The target was acylphosphatase from Actinomycetota.

Target sequence: MTRTADPAPTPNGEVRVHLRVEGHVQGVFYRATTQRTAREHGTTGWIRNRPDGTVELEVQGPADAVEGVVAFCRTGPSDARVVQVLVDDRPTVDGEEDFEVR

Starting nanobody, numbered sequentially along the chain: QVQLQESGGGLVQTGGSLRLSCKASGRTDNLGSMAWSRQAPGKQREFVASISRLFSLKYYSGSVKGRFTVSRDNAKETVYLQMNDLKPEDSAVYYCAATDYWNIGENLEGYDYWGRGTQVTVSS

All structures and binding outcomes described here were predicted by computation, and none was measured in an assay.

The first candidate made the edits F55→L and K58→H in the nanobody's CDR2. F55 had nestled among the target's V15, V17, A63, V66 and E67, its backbone hydrogen-bonded to E67, while K58 had no consistent contact. Predicted binding was weaker, and no reliable bound arrangement emerged. Leucine may have filled this largely hydrophobic patch less well than a phenyl ring, although K58→H could also have contributed.

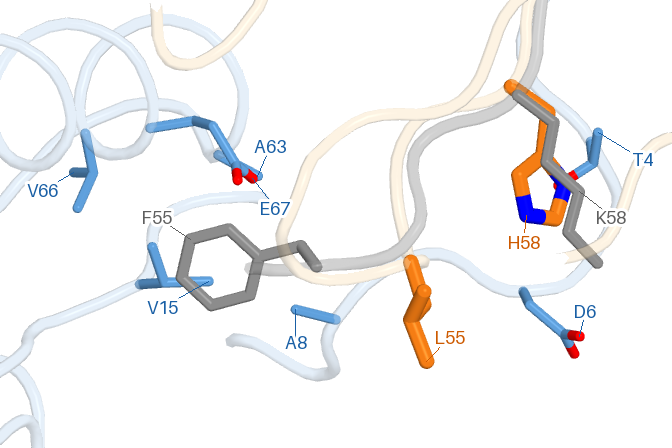
F55→L and K58→H overlaid on the parent pose near target V15, A63, V66 and E67, with old side chains gray, new ones orange and target residues blue. Only one of the repeated predictions is pictured each time, with dashes for its possible hydrogen bonds; the discussion ignores those that don't recur across predictions.

Next came L57→T and K58→T. L57 had rested against the target's A63 and D64. This candidate ranked lower than the parent sequence and could not be placed with confidence. Shorter, more polar threonine probably covered A63 poorly, but the two edits were not separated.

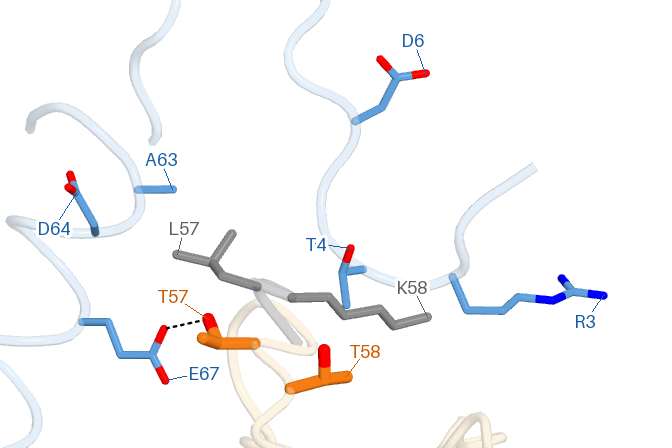
L57→T and K58→T near target A63, D64 and E67.

S56→M replaced a CDR2 serine that had no lasting contact with the target. The edit was predicted to strengthen binding and entered the parent sequence. Methionine made no lasting contact either, but the nanobody shifted on the target. Any benefit was presumably indirect, perhaps through the shape of the loop between F55 and L57.

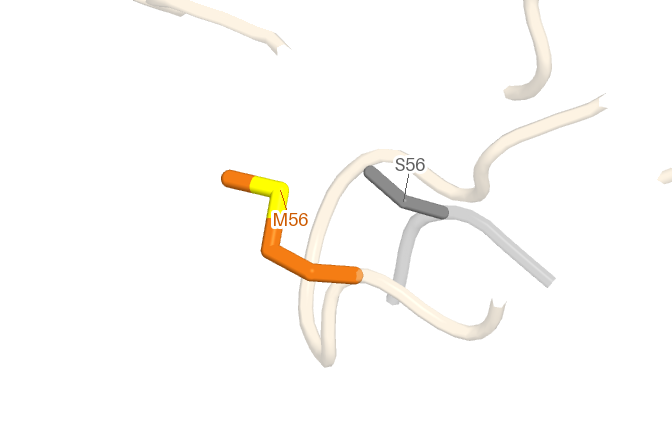
S56→M, with no target residue near enough to be drawn.

The following candidate combined N30→Q in CDR1 with R53→Q and L54→N in CDR2. N30 had grazed the target's R74, R53 had lain against R74 despite their shared positive charge, and L54 had touched V70 and V87. The backbones of R53 and L54 both hydrogen-bonded to E67. Predicted binding was much weaker, with no dependable pose. Polar asparagine seemed a poor partner for valines, though any of the edits could have been responsible.

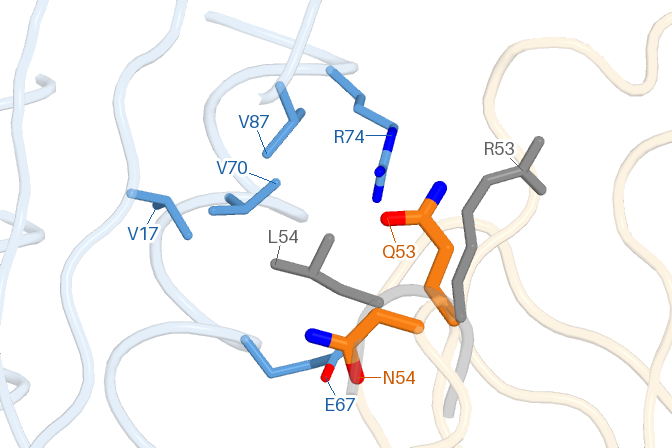
R53→Q and L54→N overlaid on the parent pose near target E67, V70, R74 and V87.

F55→Y and L57→P were then tried with Y101→V in CDR3. F55 had occupied the patch around the target's V15 and V66, L57 had covered A63 and D64, and Y101 had touched F72. The candidate scored far below the parent sequence, and its placement was uncertain. Tyrosine may have pushed a hydroxyl into a nonpolar site, proline may have distorted CDR2, or valine may have fallen short of F72.

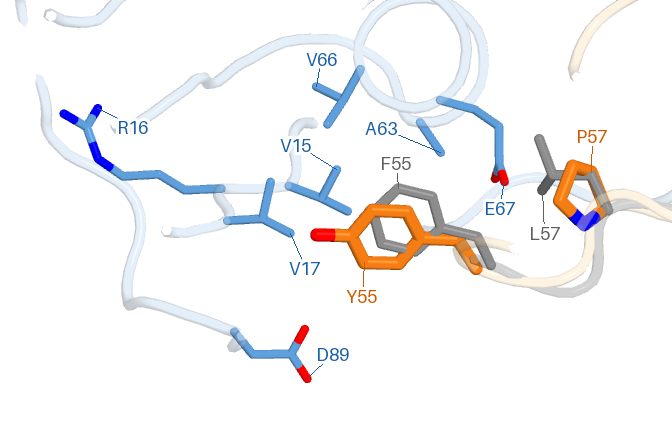
F55→Y and L57→P overlaid on the parent pose near target V15, V17, A63, V66 and E67.

W102→F changed the CDR3 tryptophan that lay over D64, E67 and G68 on a target helix. It ranked far higher and was carried forward. Phenylalanine touched the same residues, while the overall pose shifted. Glycine's lack of a side chain leaves a flat spot on a helix, and the smaller ring may have settled there more comfortably, letting the rest of the nanobody sit better.

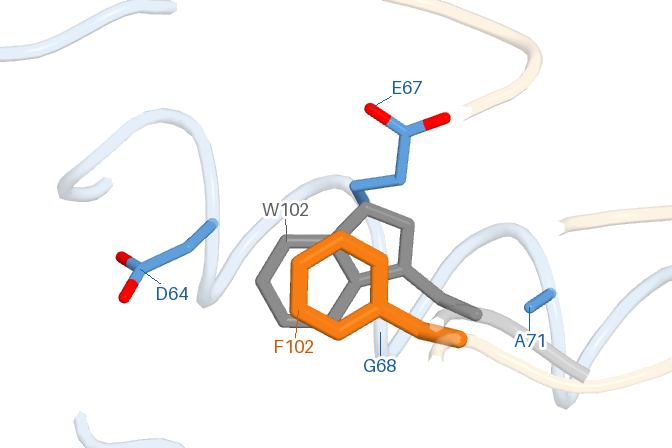
W102→F beside target D64, E67, G68 and A71.

Another candidate paired N30→S with N107→T in CDR3. N30 had brushed the target's R74 and T75, and N107 had no persistent contact. Predicted binding was stronger, so both edits joined the parent sequence. S30 brushed the same residues and T107 still made no regular contact, which left the gain unexplained.

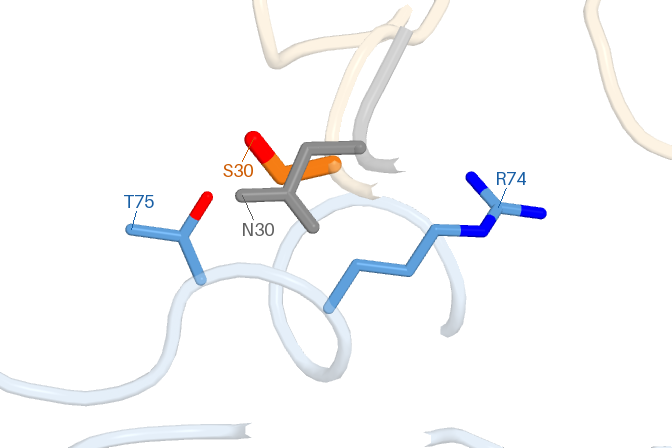
N30→S near target R74 and T75.

D29→E lengthened an acidic CDR1 side chain that had only skimmed the target's R74 and V83. The candidate ranked about level with the parent sequence and was not kept. Glutamate skimmed R74 alone and formed no salt bridge, suggesting that this position was too peripheral for the extra reach to matter.

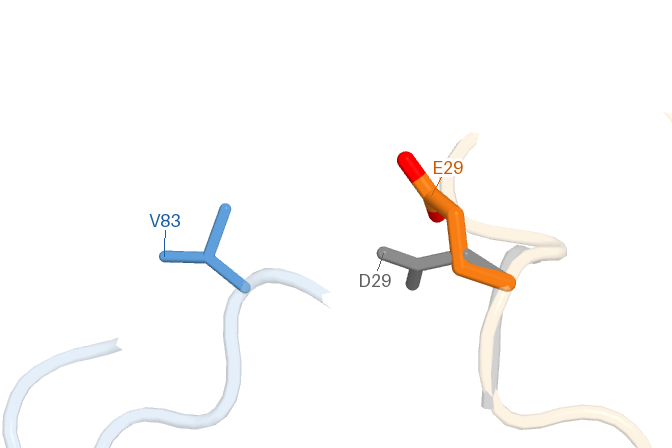
D29→E near target V83.

G32→D in CDR1 came together with Y59→T in CDR2 and the reversal T107→N. G32 had made glancing contact with the target's R74, and the other two had no regular partners. This candidate scored above the parent sequence and replaced it. D32 formed a salt bridge with R74 and pressed against A71 and E67, though that brought it near E67's negative charge. T59 and N107 made no stable contacts. Nearby, the nanobody's L54 gained close contact with E67, while S52 lost its own but kept its hydrogen bond. The salt bridge was the most plausible source of the gain, but G32→D was never tried alone.

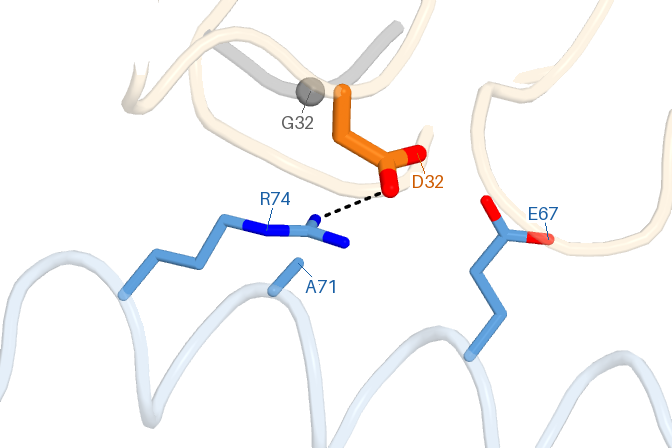
G32→D beside target E67, A71 and R74.

L54→Y and F102→D altered two hydrophobic residues at once. L54 had lain against the target's E67 and V70, with a backbone hydrogen bond to E67, and F102 had covered D64, E67 and G68. The pair was predicted to weaken binding sharply, and no trustworthy complex was obtained. Aspartate would have traded a ring for a negative charge beside acidic D64 and E67, and tyrosine may have been too bulky beside V70.

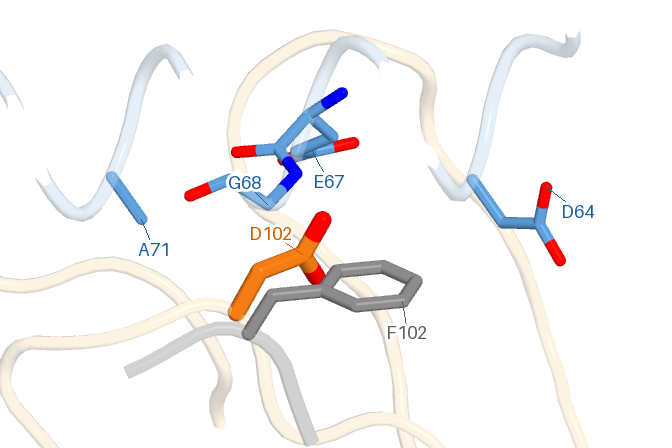
F102→D overlaid on the parent pose near target D64, E67, G68 and A71.

S52→R replaced the CDR2 serine that hydrogen-bonded to the target's E67. It ranked far lower, without a well-defined pose. Arginine can pair with glutamate, but there was probably no room for it where the loop closed around E67. A complementary charge helps only if the side chain fits.

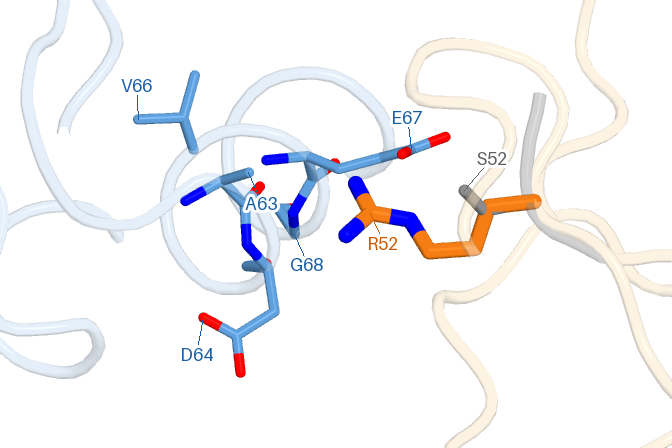
S52→R overlaid on the parent pose near target D64, V66, E67 and G68.

S52→I and F102→R followed, changing the serine bonded to the target's E67 and the ring over D64, E67 and G68. Predicted binding was again much weaker, and the nanobody had no convincing placement. Isoleucine added bulk and lacked serine's hydroxyl, while arginine offered a favorable charge but perhaps a poorer fit over G68. Either edit might have sufficed.

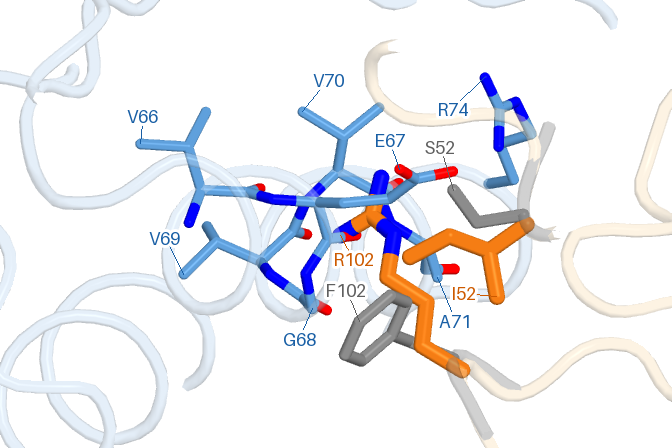
S52→I and F102→R overlaid on the parent pose near target E67, G68, V70 and A71.

R53→T was made on its own. R53 had hydrogen-bonded to the target's E67 through its backbone and lain alongside R74. The candidate scored far below the parent sequence and yielded no reliable pose. Threonine could in principle make the same backbone bond, so the arginine side chain evidently mattered, perhaps by stacking with R74 or shaping the loop. That fitted the earlier candidate containing R53→Q, and showed that removing an apparent charge repulsion need not help.

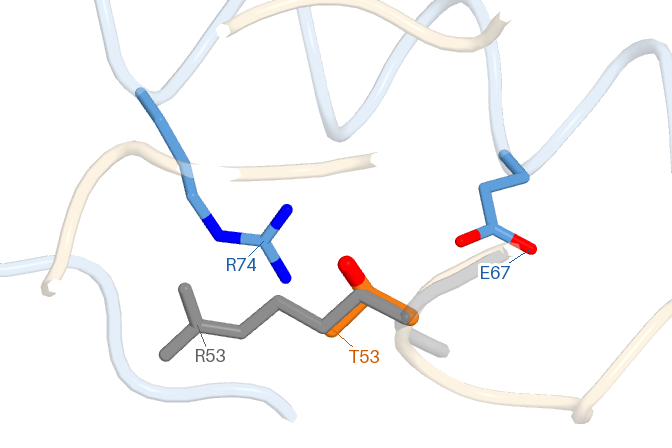
R53→T overlaid on the parent pose near target E67 and R74.

With S52→Y, the serine bonded to the target's E67 gave way to an aromatic residue that also bears a hydroxyl. Predicted binding was far weaker, and the bound arrangement was uncertain. Tyrosine holds its hydroxyl much farther from the backbone. Since arginine, isoleucine and tyrosine are all larger than serine, crowding was the simplest shared explanation.

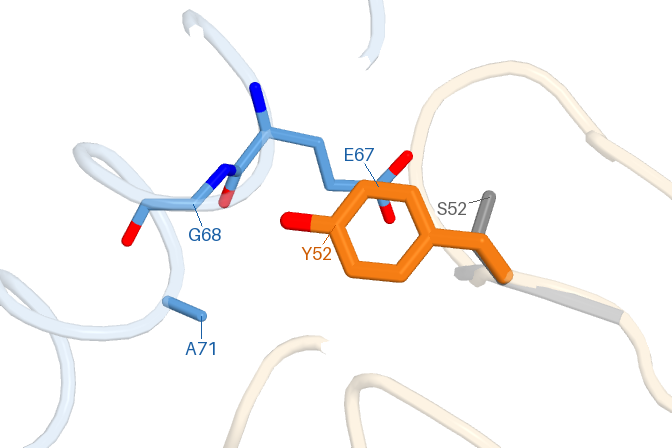
S52→Y overlaid on the parent pose near target E67, G68 and A71.

The reversal S30→N was combined with L57→F. S30 had lightly touched the target's R74, and L57 had rested on A63 and D64. This candidate ranked much lower. N30 and F57 kept the same partners, so the contacts did not account for the drop. The ring may have fitted less well than leucine, or restoring asparagine may have undone an earlier gain.

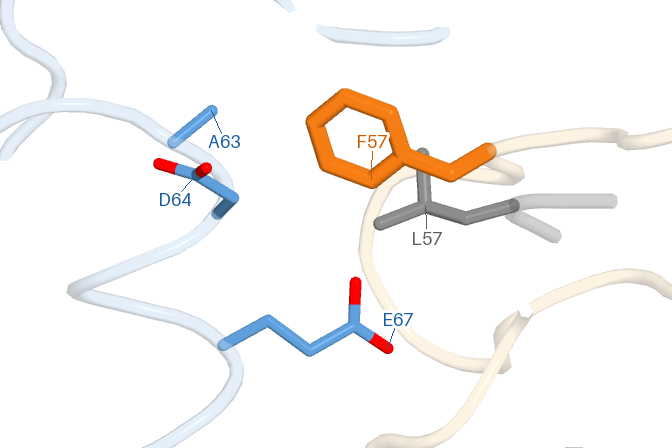
L57→F beside target A63, D64 and E67.

D29→R reversed the charge of the CDR1 residue that skimmed the target's R74 and V83. Predicted binding was essentially unchanged, and the parent sequence stayed. R29 skimmed the same residues, and the backbone of the nanobody's L54 gained a hydrogen bond to the target's R3 without evident benefit. Together with D29→E, this suggested that charge mattered little here.

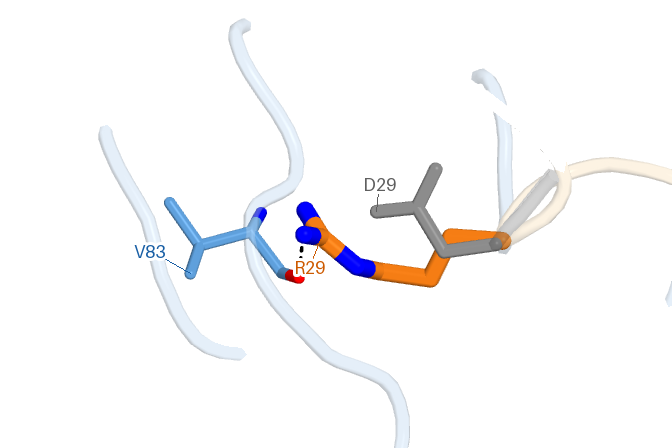
D29→R near target V83.

The best design overall carried N30→S, G32→D, S56→M, Y59→T and W102→F. It ranked far higher than the starting nanobody, and its interface was predicted with confidence.

Final sequence: QVQLQESGGGLVQTGGSLRLSCKASGRTDSLDSMAWSRQAPGKQREFVASISRLFMLKTYSGSVKGRFTVSRDNAKETVYLQMNDLKPEDSAVYYCAATDYFNIGENLEGYDYWGRGTQVTVSS

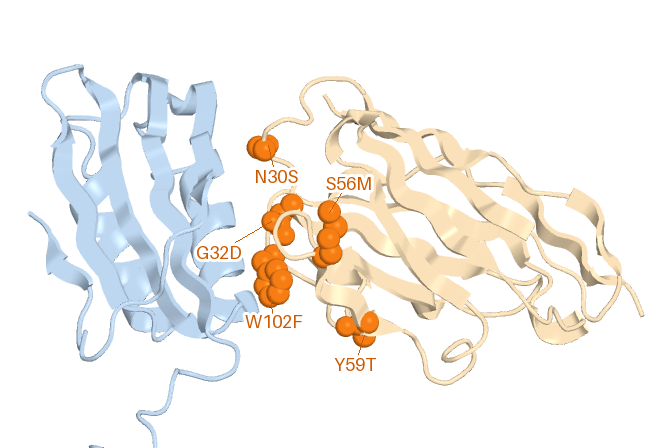
The final complex, with the target pale blue, the nanobody pale orange and side chains that differ from the start as orange spheres.

The predictions favored a binder that gripped the target helix from A63 to R74, centered on E67. CDR2 held that glutamate through a small hydroxyl side chain at nanobody position 52 and the backbones of residues 53 to 55, with arginine preferred at 53 beside R74. The favored design covered the neighboring surface with hydrophobic residues: L54 against V70, F55 against V15, A63 and V66, and L57 against A63 and D64, although these three were only ever edited in combination. At nanobody position 102, phenylalanine suited the surface over G68 better than tryptophan, and aspartate at 32 supplied a plausibly useful salt bridge to R74. Position 29 tolerated either charge, and methionine at 56 helped without consistent contact. The predictions argued most clearly against enlarging residue 52 or replacing R53 with threonine, and more tentatively against placing a charge at 102 or changing the size or polarity of residues 54, 55 and 57.